The target is an acetyltransferase (GNAT) family protein from Vibrionaceae.

Target sequence: MSIELRPLSPEESGMTFPVFKTYMKPVIEAAFGWDEAFQYHGFTANLQPEWFSWVVSCGHQAGLVCYRQKAESLHIHLLVTFSSQQRQGVASRVITLLKGQACRQNLSLTLSCIKNNHPALHLYRKLGFEVQEEDEHFYNLICYDPCPIHIQ

Starting binder sequence: MMALSDETRLWLKLFKVLNAGTYAELRRIKDEEERMRALREKVRERYGEVSEETEAFFEKQFELYLKELEEQQ

Computed backbone of the complex, before any changes:
Amino acid sequence: MSIELRPLSPEESGMTFPVFKTYMKPVIEAAFGWDEAFQYHGFTANLQPEWFSWVVSCGHQAGLVCYRQKAESLHIHLLVTFSSQQRQGVASRVITLLKGQACRQNLSLTLSCIKNNHPALHLYRKLGFEVQEEDEHFYNLICYDPCPIHIQ
Amino acid sequence: MMALSDETRLWLKLFKVLNAGTYAELRRIKDEEERMRALREKVRERYGEVSEETEAFFEKQFELYLKELEEQQ
């Protein structure tokens, strides 16, 4: 299975919040409540359009990722896999791709994960992430050494 | 599968503080310094002490949100 990240065109920038809402509203609403204007504001104020890429698997859009370089890390701001592509290893392949990028740039790889998302937490631990800090609802996860095993 | 940013985490924590009743209470305070002091107190009530960086993030996001709503009046 081939996975690539295709940056959004400027014309596509308006598609990101609907995708975020579709996949994140149920989880956010259950834990925090949901206010459309507040969530739209937070999304647009903190997630720049140029940080988004489509996740493309075998020629088809399989998800949406938002990431950028920070001072010491490559930071994942959003990773969503679409319902038709879930359980096909898309998220693992995207993370592995970004670990490669972080490795080449001598950066750690970081993200936040909701505590109740046990399958995601299991995956991140397998991929070398550790808990850097946590709060009531979230783990902040870091992969300090994202480089592939050098033995091979 | 879902990953979120630290910024997303922080704005959701702010939302937890600002539920509809709390937000309405705070926006009625017209003096900016008094309003920010009230916000800090609500944050402390919900989360205890937070870092200066987190506090600054909450204040900035609240201020930006208030300005957006004023433009809609």

Every structure and every verdict on binding below is computed, and none has been measured.

### Ser5Phe, Leu64Gln, Tyr65His

The first mutant combines three substitutions in the binder: Ser5Phe in the loop before helix 1, and Leu64Gln and Tyr65His on helix 4. Predicted affinity is essentially unchanged, so the starting design remains the current lead. Tyr65 rests against Ala37, Phe38 and His41 of the target; His65 keeps only the last two. Residue 64 makes little contact as either leucine or glutamine. At position 5, a mutual backbone hydrogen bond with the target's His77 gives way to one from the binder's backbone to Lys70. The whole binder also shifts, and Met1 loses its contacts with Thr81, Ala91 and Ala120. With three changes and a moved pose, no single effect can be isolated.

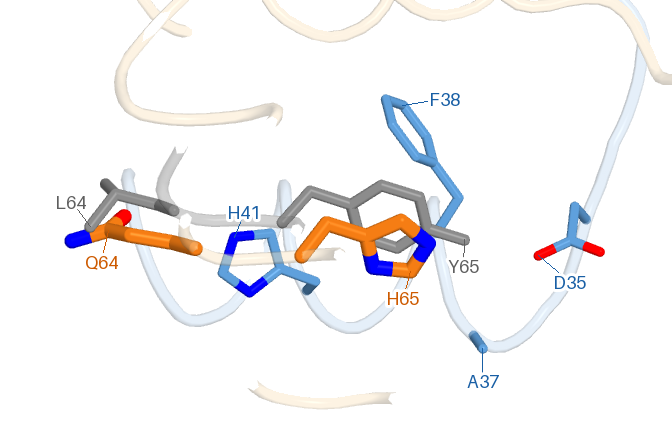
Tyr65His and Leu64Gln near Phe38 and His41 of the target, with the old side chains in gray, the new ones in orange and the target's residues in blue. Each close-up shows one of several predicted models, with close polar atoms joined by dashes; a bond that most other predictions lack is treated as absent in the text.

### Ala3Ser, Glu7Phe, Leu12Tyr

This mutant carries Ala3Ser in strand 1 together with Glu7Phe and Leu12Tyr in helix 1. It ranks lower than the current lead, which stays in place. In the lead, Ala3 shares a backbone hydrogen bond with the target's Leu79 and touches Leu111. Glu7 forms salt bridges with Arg68 and Lys70, while Leu12 lies among Ile28, Phe32 and Phe138. The mutant's placement on the target is not predicted reliably, so its new contacts cannot be read. Replacing Glu7 with phenylalanine removes a negative charge that faces two positive ones, which may contribute, but the three effects remain entangled.

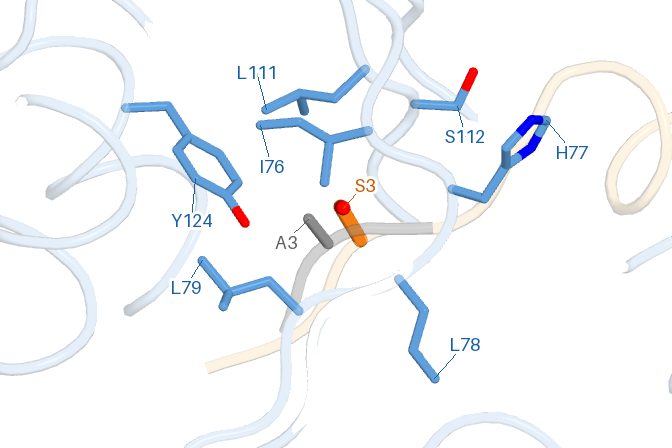
Ala3Ser beside Leu79 and Leu111 of the target.

### Ser5Gly

Here the loop residue at position 5 changes alone, by Ser5Gly. The substitution is predicted to improve binding by a large margin, and the mutant becomes the current lead. Ser5 shares a backbone hydrogen bond with the target's His77 and also rests its side chain against that residue. Gly5 keeps the backbone bond and gives up the side-chain contact. Next to it, the binder's Asp6 exchanges a hydrogen bond to Asn140 for a salt bridge with Lys70 and contact with His75. A plausible inference is that this spot favors having no side chain at all, leaving the backbone bond intact and Asp6 better placed to meet a positive charge.

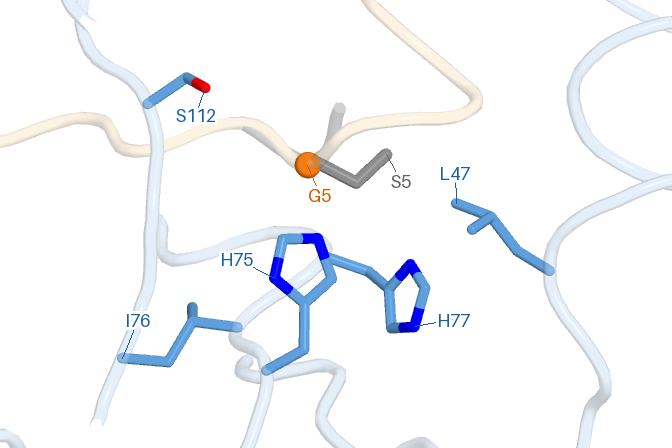
Ser5Gly beside His77 and His75 of the target.

### Arg9Asn

Arg9Asn changes a helix 1 residue that faces the target's strands. By the score the mutant is inferior, and the current lead is kept. Arg9 forms a salt bridge with Asp135, a hydrogen bond to Asn140, and contacts with Phe138 and Asn140. Asn9 still touches Phe138 and gains a hydrogen bond to Ser112, but the salt bridge is gone. The pose shifts too, and Met1 loses its backbone hydrogen bonds with Thr81. Asparagine is shorter and uncharged, so it probably cannot replace what arginine offers to Asp135.

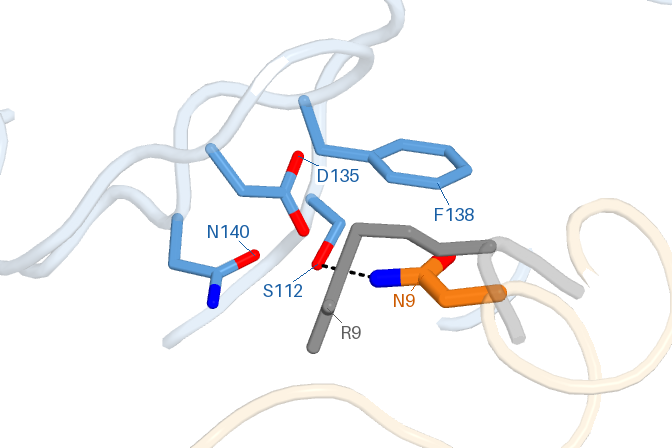
Arg9Asn near Asp135, Phe138 and Asn140 of the target.

### Arg9Met

The same helix 1 position is now altered by Arg9Met. Predicted affinity decreases, and the current lead does not change. Met9 is long enough to retain contact with the target's Phe138 and Asn140, yet it loses both the salt bridge with Asp135 and the hydrogen bond to Asn140. Elsewhere, the binder's Glu7 loses its salt bridge with Lys70, while Asp6 and Glu68 gain hydrogen bonds to His75 and His41. Since the contact with Phe138 and Asn140 survives, the lost charge and polarity are the likelier cost.

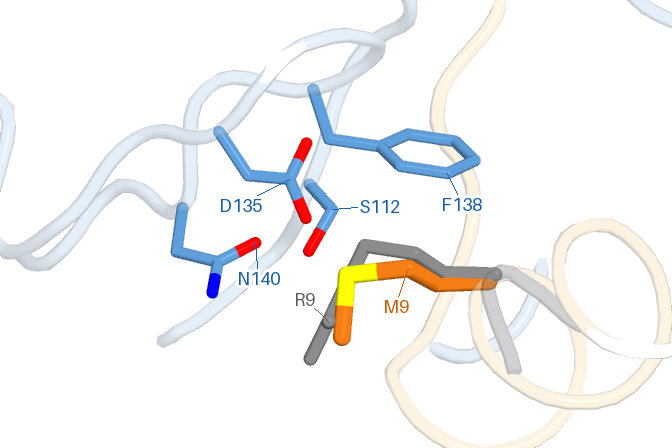
Arg9Met near Asp135, Phe138 and Asn140 of the target.

### Gln61Phe

Gln61Phe lies on helix 4, the binder's second main contact surface. The mutant ranks higher than the lead it was built from and is carried forward as the new one. Gln61 makes a hydrogen bond to the target's Asn46. Phe61 gives that up and instead rests against Phe38, His41 and Gly42, while the binder's Glu68, further along the helix, gains a hydrogen bond to His41. An aromatic side chain plausibly suits this patch, where the target presents a phenylalanine and a histidine, better than a single polar contact does.

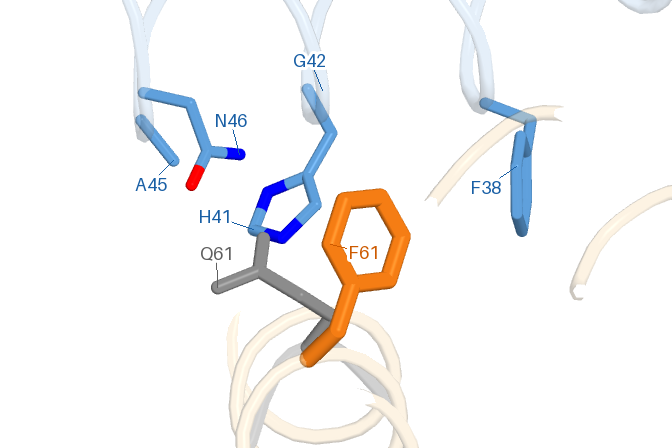
Gln61Phe near Phe38, His41 and Gly42 of the target.

### Arg9His

Position 9 of helix 1 is tested again, this time with Arg9His. The substitution is predicted to impair binding severely, and the current lead stands. His9 touches only Phe138 of the target; the salt bridge with Asp135 and both forms of contact with Asn140 disappear. The pose also shifts. Met1 loses its backbone bonds with Thr81, although Thr8 gains a hydrogen bond to His77. Histidine is shorter than arginine and less reliably charged, which may explain the direction of the change. The contacts do not show why it fares worse than asparagine or methionine.

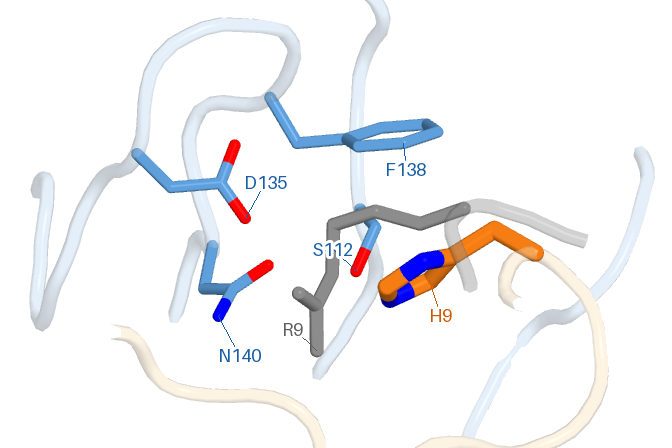
Arg9His near Asp135, Phe138 and Asn140 of the target.

### Glu7Arg

Glu7Arg reverses the charge of a helix 1 residue. The mutant ranks level with the current lead and does not replace it. Glu7 forms salt bridges with the target's Arg68 and Lys70, a hydrogen bond to His77 and contact with Asn46. Arg7 loses the salt bridges and sits close to Arg68, a like charge. In return, its side chain makes a hydrogen bond to the backbone of Asn46 and rests against Asn46, Trp51 and His77. These new contacts may offset the lost charge pairing.

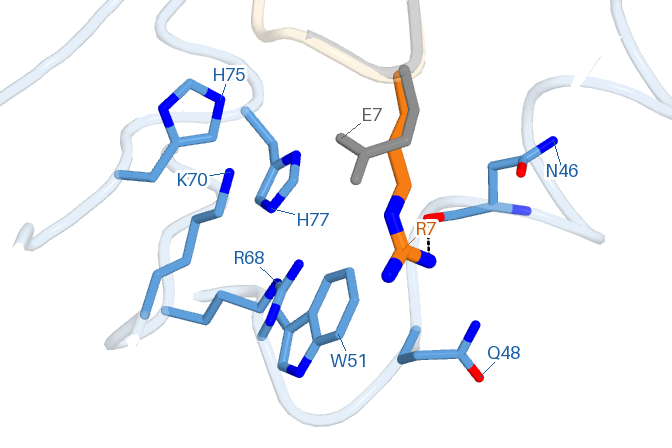
Glu7Arg among Asn46, Trp51, Arg68 and Lys70 of the target.

### Gly5Ser

Gly5Ser restores serine to the loop before helix 1, now in the presence of Phe61. Predicted affinity decreases sharply, and the current lead keeps its glycine. The backbone hydrogen bond with the target's His77 persists, and Ser5 again rests against that residue. Asp6 of the binder loses its salt bridge with Lys70 and its contact with His75, and returns to a hydrogen bond with Asn140. This mirrors the earlier exchange at position 5, supporting the inference that even a small side chain here is costly.

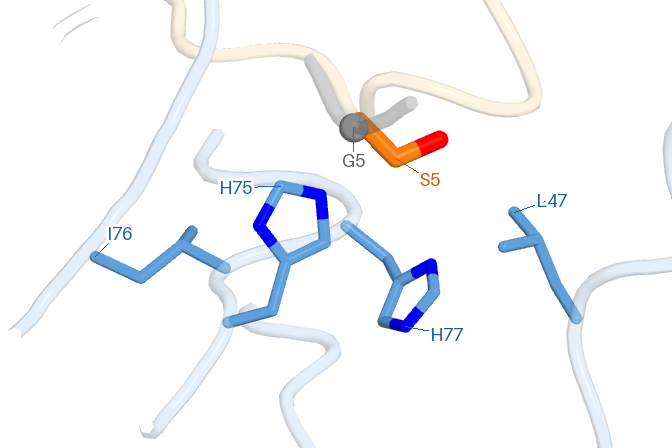
Gly5Ser beside His77 and His75 of the target.

### Ala3Phe, Leu4Arg, Glu7Arg

This mutant joins Ala3Phe and Leu4Arg in strand 1 to Glu7Arg in helix 1. It is far inferior by the score, leaving the current lead untouched. Ala3 shares a backbone hydrogen bond with the target's Leu79, and Leu4 shares one with Ser112 while its side chain lies against Met24, Ile114 and Phe138. No dependable placement is predicted for the mutant, so the fate of these contacts is unknown. Glu7Arg alone leaves the ranking level, which points suspicion toward the strand. A charged arginine is a poor match for Leu4's largely hydrophobic surroundings, but its effect is not separated from that of Phe3.

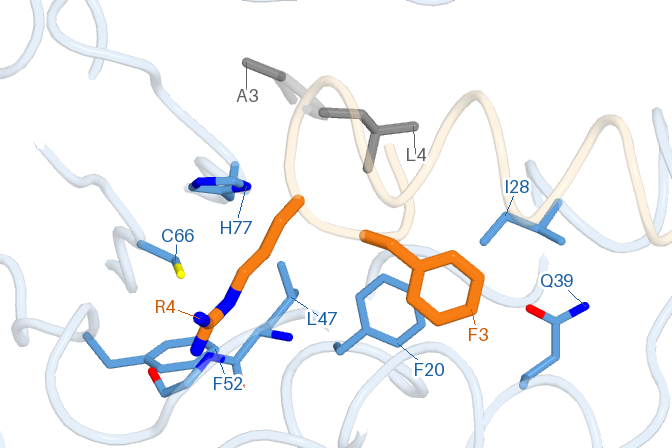
Leu4Arg and Ala3Phe, with the mutant laid onto the earlier design's pose, near Phe20, Ile28 and His77 of the target.

### Met1Ile, Leu4Met, Leu12Lys

Met1Ile at the start of the chain, Leu4Met in strand 1 and Leu12Lys in helix 1 are made together. The combination is predicted to impair binding strongly, and the current lead is retained. Met1 holds Thr81 through backbone hydrogen bonds and touches Ala91, Ala120 and Leu123 of the target. Leu4 occupies the site near Met24, Ile114 and Phe138, and Leu12 lies against Ile28 and Phe32. Again, the mutant's pose is too uncertain to interpret. Lysine places a charge against Ile28 and Phe32, a likely handicap, though the other two substitutions may share the cost.

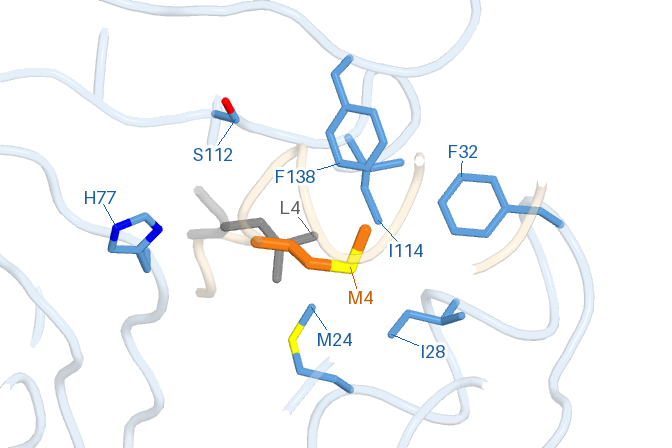
Leu4Met near Met24, Ile114 and Phe138 of the target.

### Leu12Phe

Leu12Phe tests a larger hydrophobic residue at position 12 of helix 1, with nothing else altered. The mutant ranks far lower, so leucine remains in the current lead. Leu12 contacts the target's Ile28 and Phe32; Phe12 keeps both and adds Phe20 and Gln39. Around it, however, the binder's Asp6 loses contact with His75, Glu7 its hydrogen bond to His77, and Arg9 its contact with Asn140. Phenylalanine is bulkier than leucine, and the extra size may disturb the neighboring contacts, though this does not fully account for so large a drop.

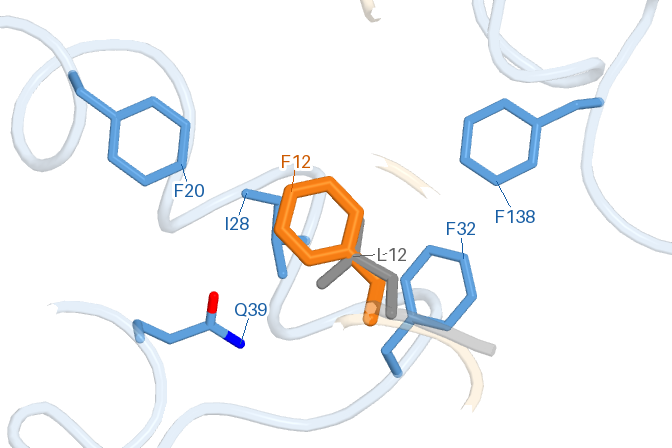
Leu12Phe among Phe20, Ile28, Phe32 and Gln39 of the target.

### Leu4Ile, Leu64Glu, Glu68Phe

Three substitutions come together here: Leu4Ile in strand 1, and Leu64Glu and Glu68Phe in helix 4. Predicted affinity increases, and the mutant becomes the current lead. Ile4 keeps the shared backbone hydrogen bond with Ser112 and contact with Met24 and Phe138, trading Ile114 for Ser112. Residue 64 still has little contact with the target. Glu68 makes a hydrogen bond to His41, whereas Phe68 rests against Ala37, Tyr40 and His41. The binder's Arg9 loses its salt bridge with Asp135. The aromatic contact at position 68 is a plausible source of the gain, but the trial does not separate it from the other two changes.

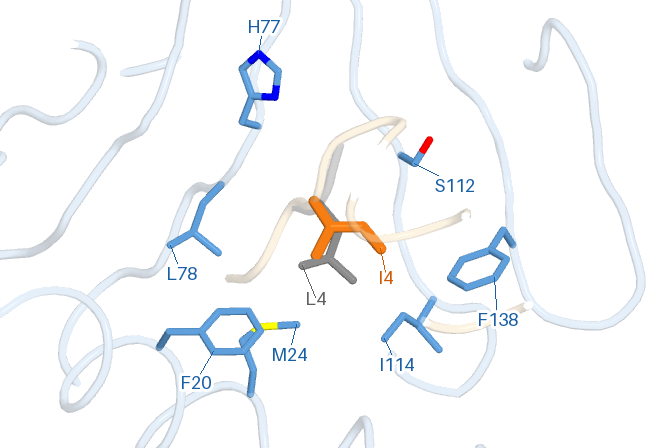
Leu4Ile near Met24, Ser112 and Phe138 of the target.

### Phe57Tyr

Phe57Tyr adds a hydroxyl group to an aromatic residue on helix 4. The score barely distinguishes the mutant from the current lead, which is kept. Phe57 rests against the target's Asn46; Tyr57 makes a hydrogen bond to the same residue instead. The likely reading is that one modest contact replaces another, with no net advantage.

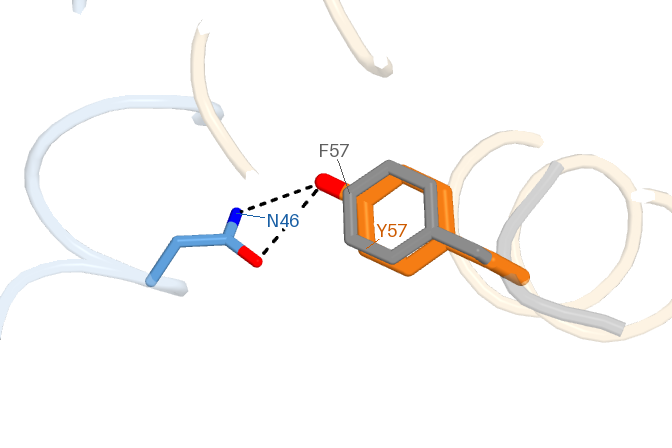
Phe57Tyr beside Asn46 of the target.

### Leu12Met, Leu14His, Phe57Leu

This mutant combines Leu12Met and Leu14His in helix 1 with Phe57Leu in helix 4. It is far inferior by the score, and the current lead persists. Met12 retains Ile28 and Phe32 of the target but loses Phe138. His14 still touches Phe38, as Leu14 does, while Leu57 no longer holds Asn46. Arg9 regains its salt bridge with Asp135, yet Trp11 loses its hydrogen bond to Gln39 and its contact with Phe43. Swapping hydrophobic Leu14 for a more polar histidine may hurt beside Phe38, but the share of each substitution is unknown.

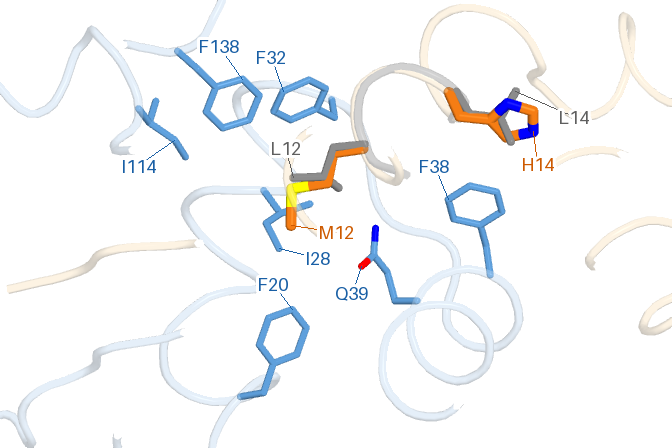
Leu12Met and Leu14His near Ile28, Phe32 and Phe38 of the target.

### Ala3Val, Gly5Ser, Trp11Leu

Ala3Val in strand 1, Gly5Ser in the following loop and Trp11Leu in helix 1 form the next combination. Binding is predicted to be much impaired, and the current lead holds. Val3 touches Ile76, Leu78, Leu79, Leu111 and Tyr124 of the target, but the backbone hydrogen bond with Leu79 is no longer seen. Ser5 once more rests against His77. Leu11 keeps Phe38 and Gly42 while losing Phe43, Asn46, Leu47 and the hydrogen bond to Gln39 that Trp11 provides. Gly5Ser is strongly unfavorable alone in an earlier lead, so it may account for much of the loss; the smaller Leu11 may add to it.

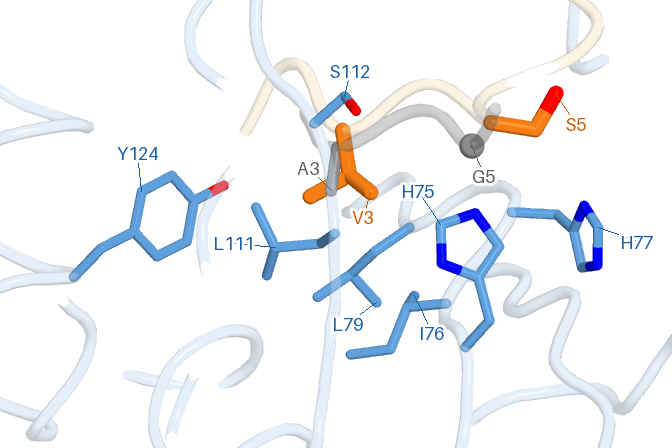
Ala3Val and Gly5Ser near His77, Leu79 and Leu111 of the target.

### Arg9Thr

Arg9Thr returns to helix 1 at a point when the current lead no longer shows the salt bridge between Arg9 and Asp135. The mutant ranks lower, and arginine is retained. Arg9 still contacts Phe138 and Asn140 of the target and makes a hydrogen bond to Asn140. Thr9 reaches only Phe138. Met1 also loses a backbone hydrogen bond with Thr81 and contact with Tyr124. Threonine's shorter side chain probably cannot maintain the link to Asn140.

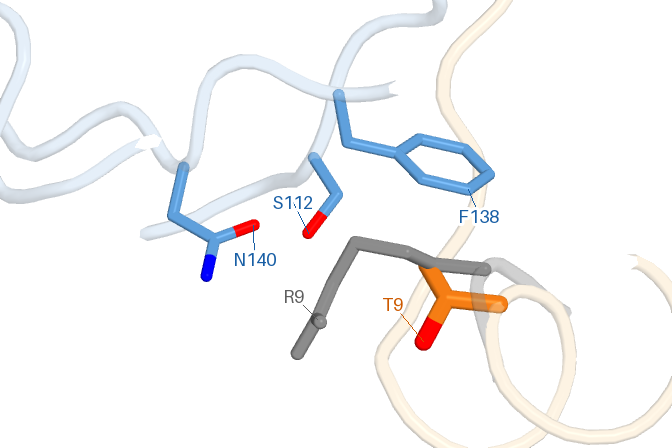
Arg9Thr near Phe138 and Asn140 of the target.

### Thr8Ile

Thr8Ile puts a hydrophobic side chain near the start of helix 1. Predicted affinity is effectively unaltered, and the current lead stays. Thr8 lies near the target's Leu47 and His77 with little real contact, whereas Ile8 rests against Leu47 and Leu78. Met1 loses contact with Tyr124, and Lys13 with Phe138. The added hydrophobic contact may simply be balanced by these losses.

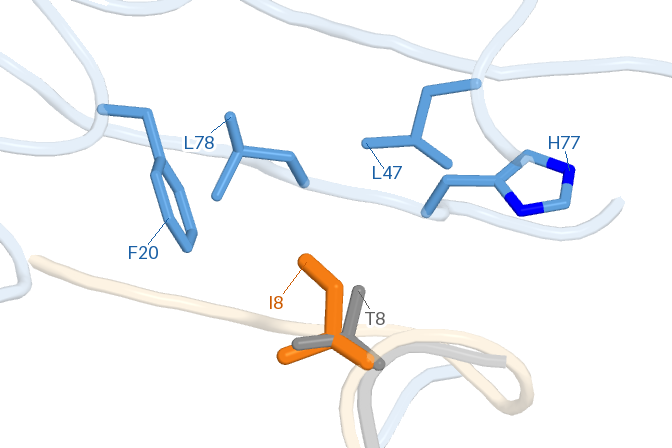
Thr8Ile near Leu47 and Leu78 of the target.

### Met2Ser

Met2Ser replaces a long hydrophobic residue in strand 1 with a small polar one. The mutant ranks on a par with the current lead and is not adopted. Met2 touches Met24, Val27 and Asn117 of the target, and its backbone makes a hydrogen bond to Tyr124. Ser2 keeps that bond and the contact with Met24, loses Val27, and forms a hydrogen bond to Asn117. The new polar contact may compensate for the lost hydrophobic one.

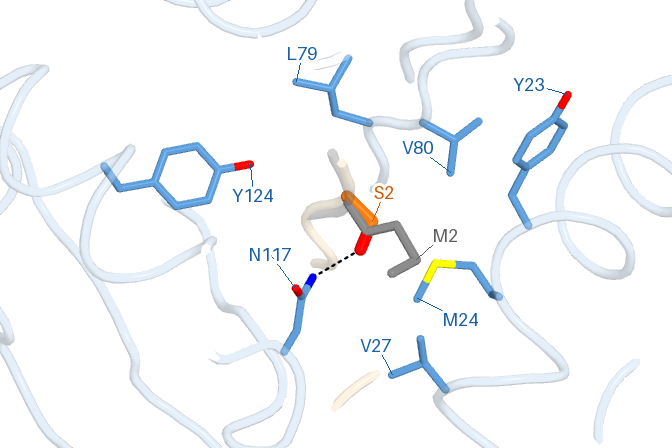
Met2Ser near Met24, Val27 and Asn117 of the target.

### The final design

The best design overall is the mutant that introduces Leu4Ile, Leu64Glu and Glu68Phe on top of Ser5Gly and Gln61Phe. It ranks far above the starting design, and its interface is predicted with confidence.

Final binder sequence: MMAIGDETRLWLKLFKVLNAGTYAELRRIKDEEERMRALREKVRERYGEVSEETEAFFEKFFEEYLKFLEEQQ

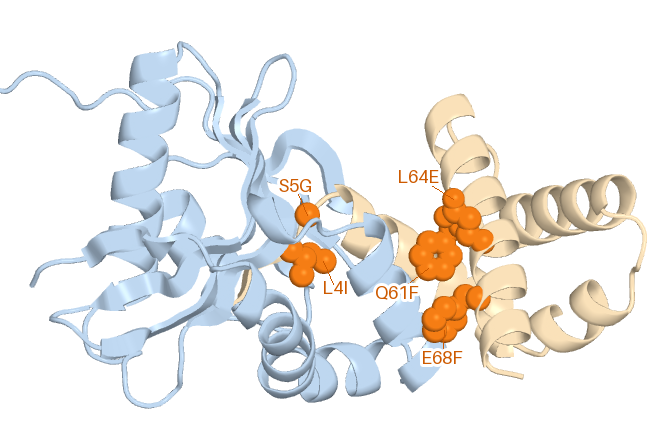
The whole final complex, with the target in pale blue, the binder in pale orange and the side chains that differ from the start as orange spheres.

### What this target wants from a binder

The predictions favor a binder that joins the target's strands through its own first strand, then lays helices 1 and 4 against the target's helices. The clearest single requirement is glycine at position 5, beside the target's His77: serine is strongly disfavored there in two leads, and phenylalanine, tried only in company, brings no gain over serine.

Position 9 favors arginine, which can reach Asn140 and, in some of the models, pair with Asp135. Asparagine, methionine, histidine and threonine each rank lower there. Position 12 favors leucine against Ile28 and Phe32. Phenylalanine alone is heavily penalized despite touching more of the target, so added contact is no guarantee of better predicted binding. Tyrosine, lysine and methionine also appear there only in losing combinations.

On helix 4, phenylalanine at position 61 is favored beside Phe38, His41 and Gly42. Phenylalanine at 68 looks suitable beside Ala37, Tyr40 and His41, but its benefit is not separated from isoleucine at 4 and glutamate at 64.

Other positions leave more room. Met2Ser, Glu7Arg, Thr8Ile and Phe57Tyr each leave the ranking about level when made alone. More caution is due at Ala3, Trp11 and Leu14, where every replacement tried belongs to a losing combination and its own cost is unknown. At position 4, a hydrophobic residue is the safer choice: isoleucine appears in a winning combination, arginine and methionine only in losing ones. Above all, the predictions advise against adding a side chain at position 5, shortening or neutralizing Arg9, and enlarging Leu12.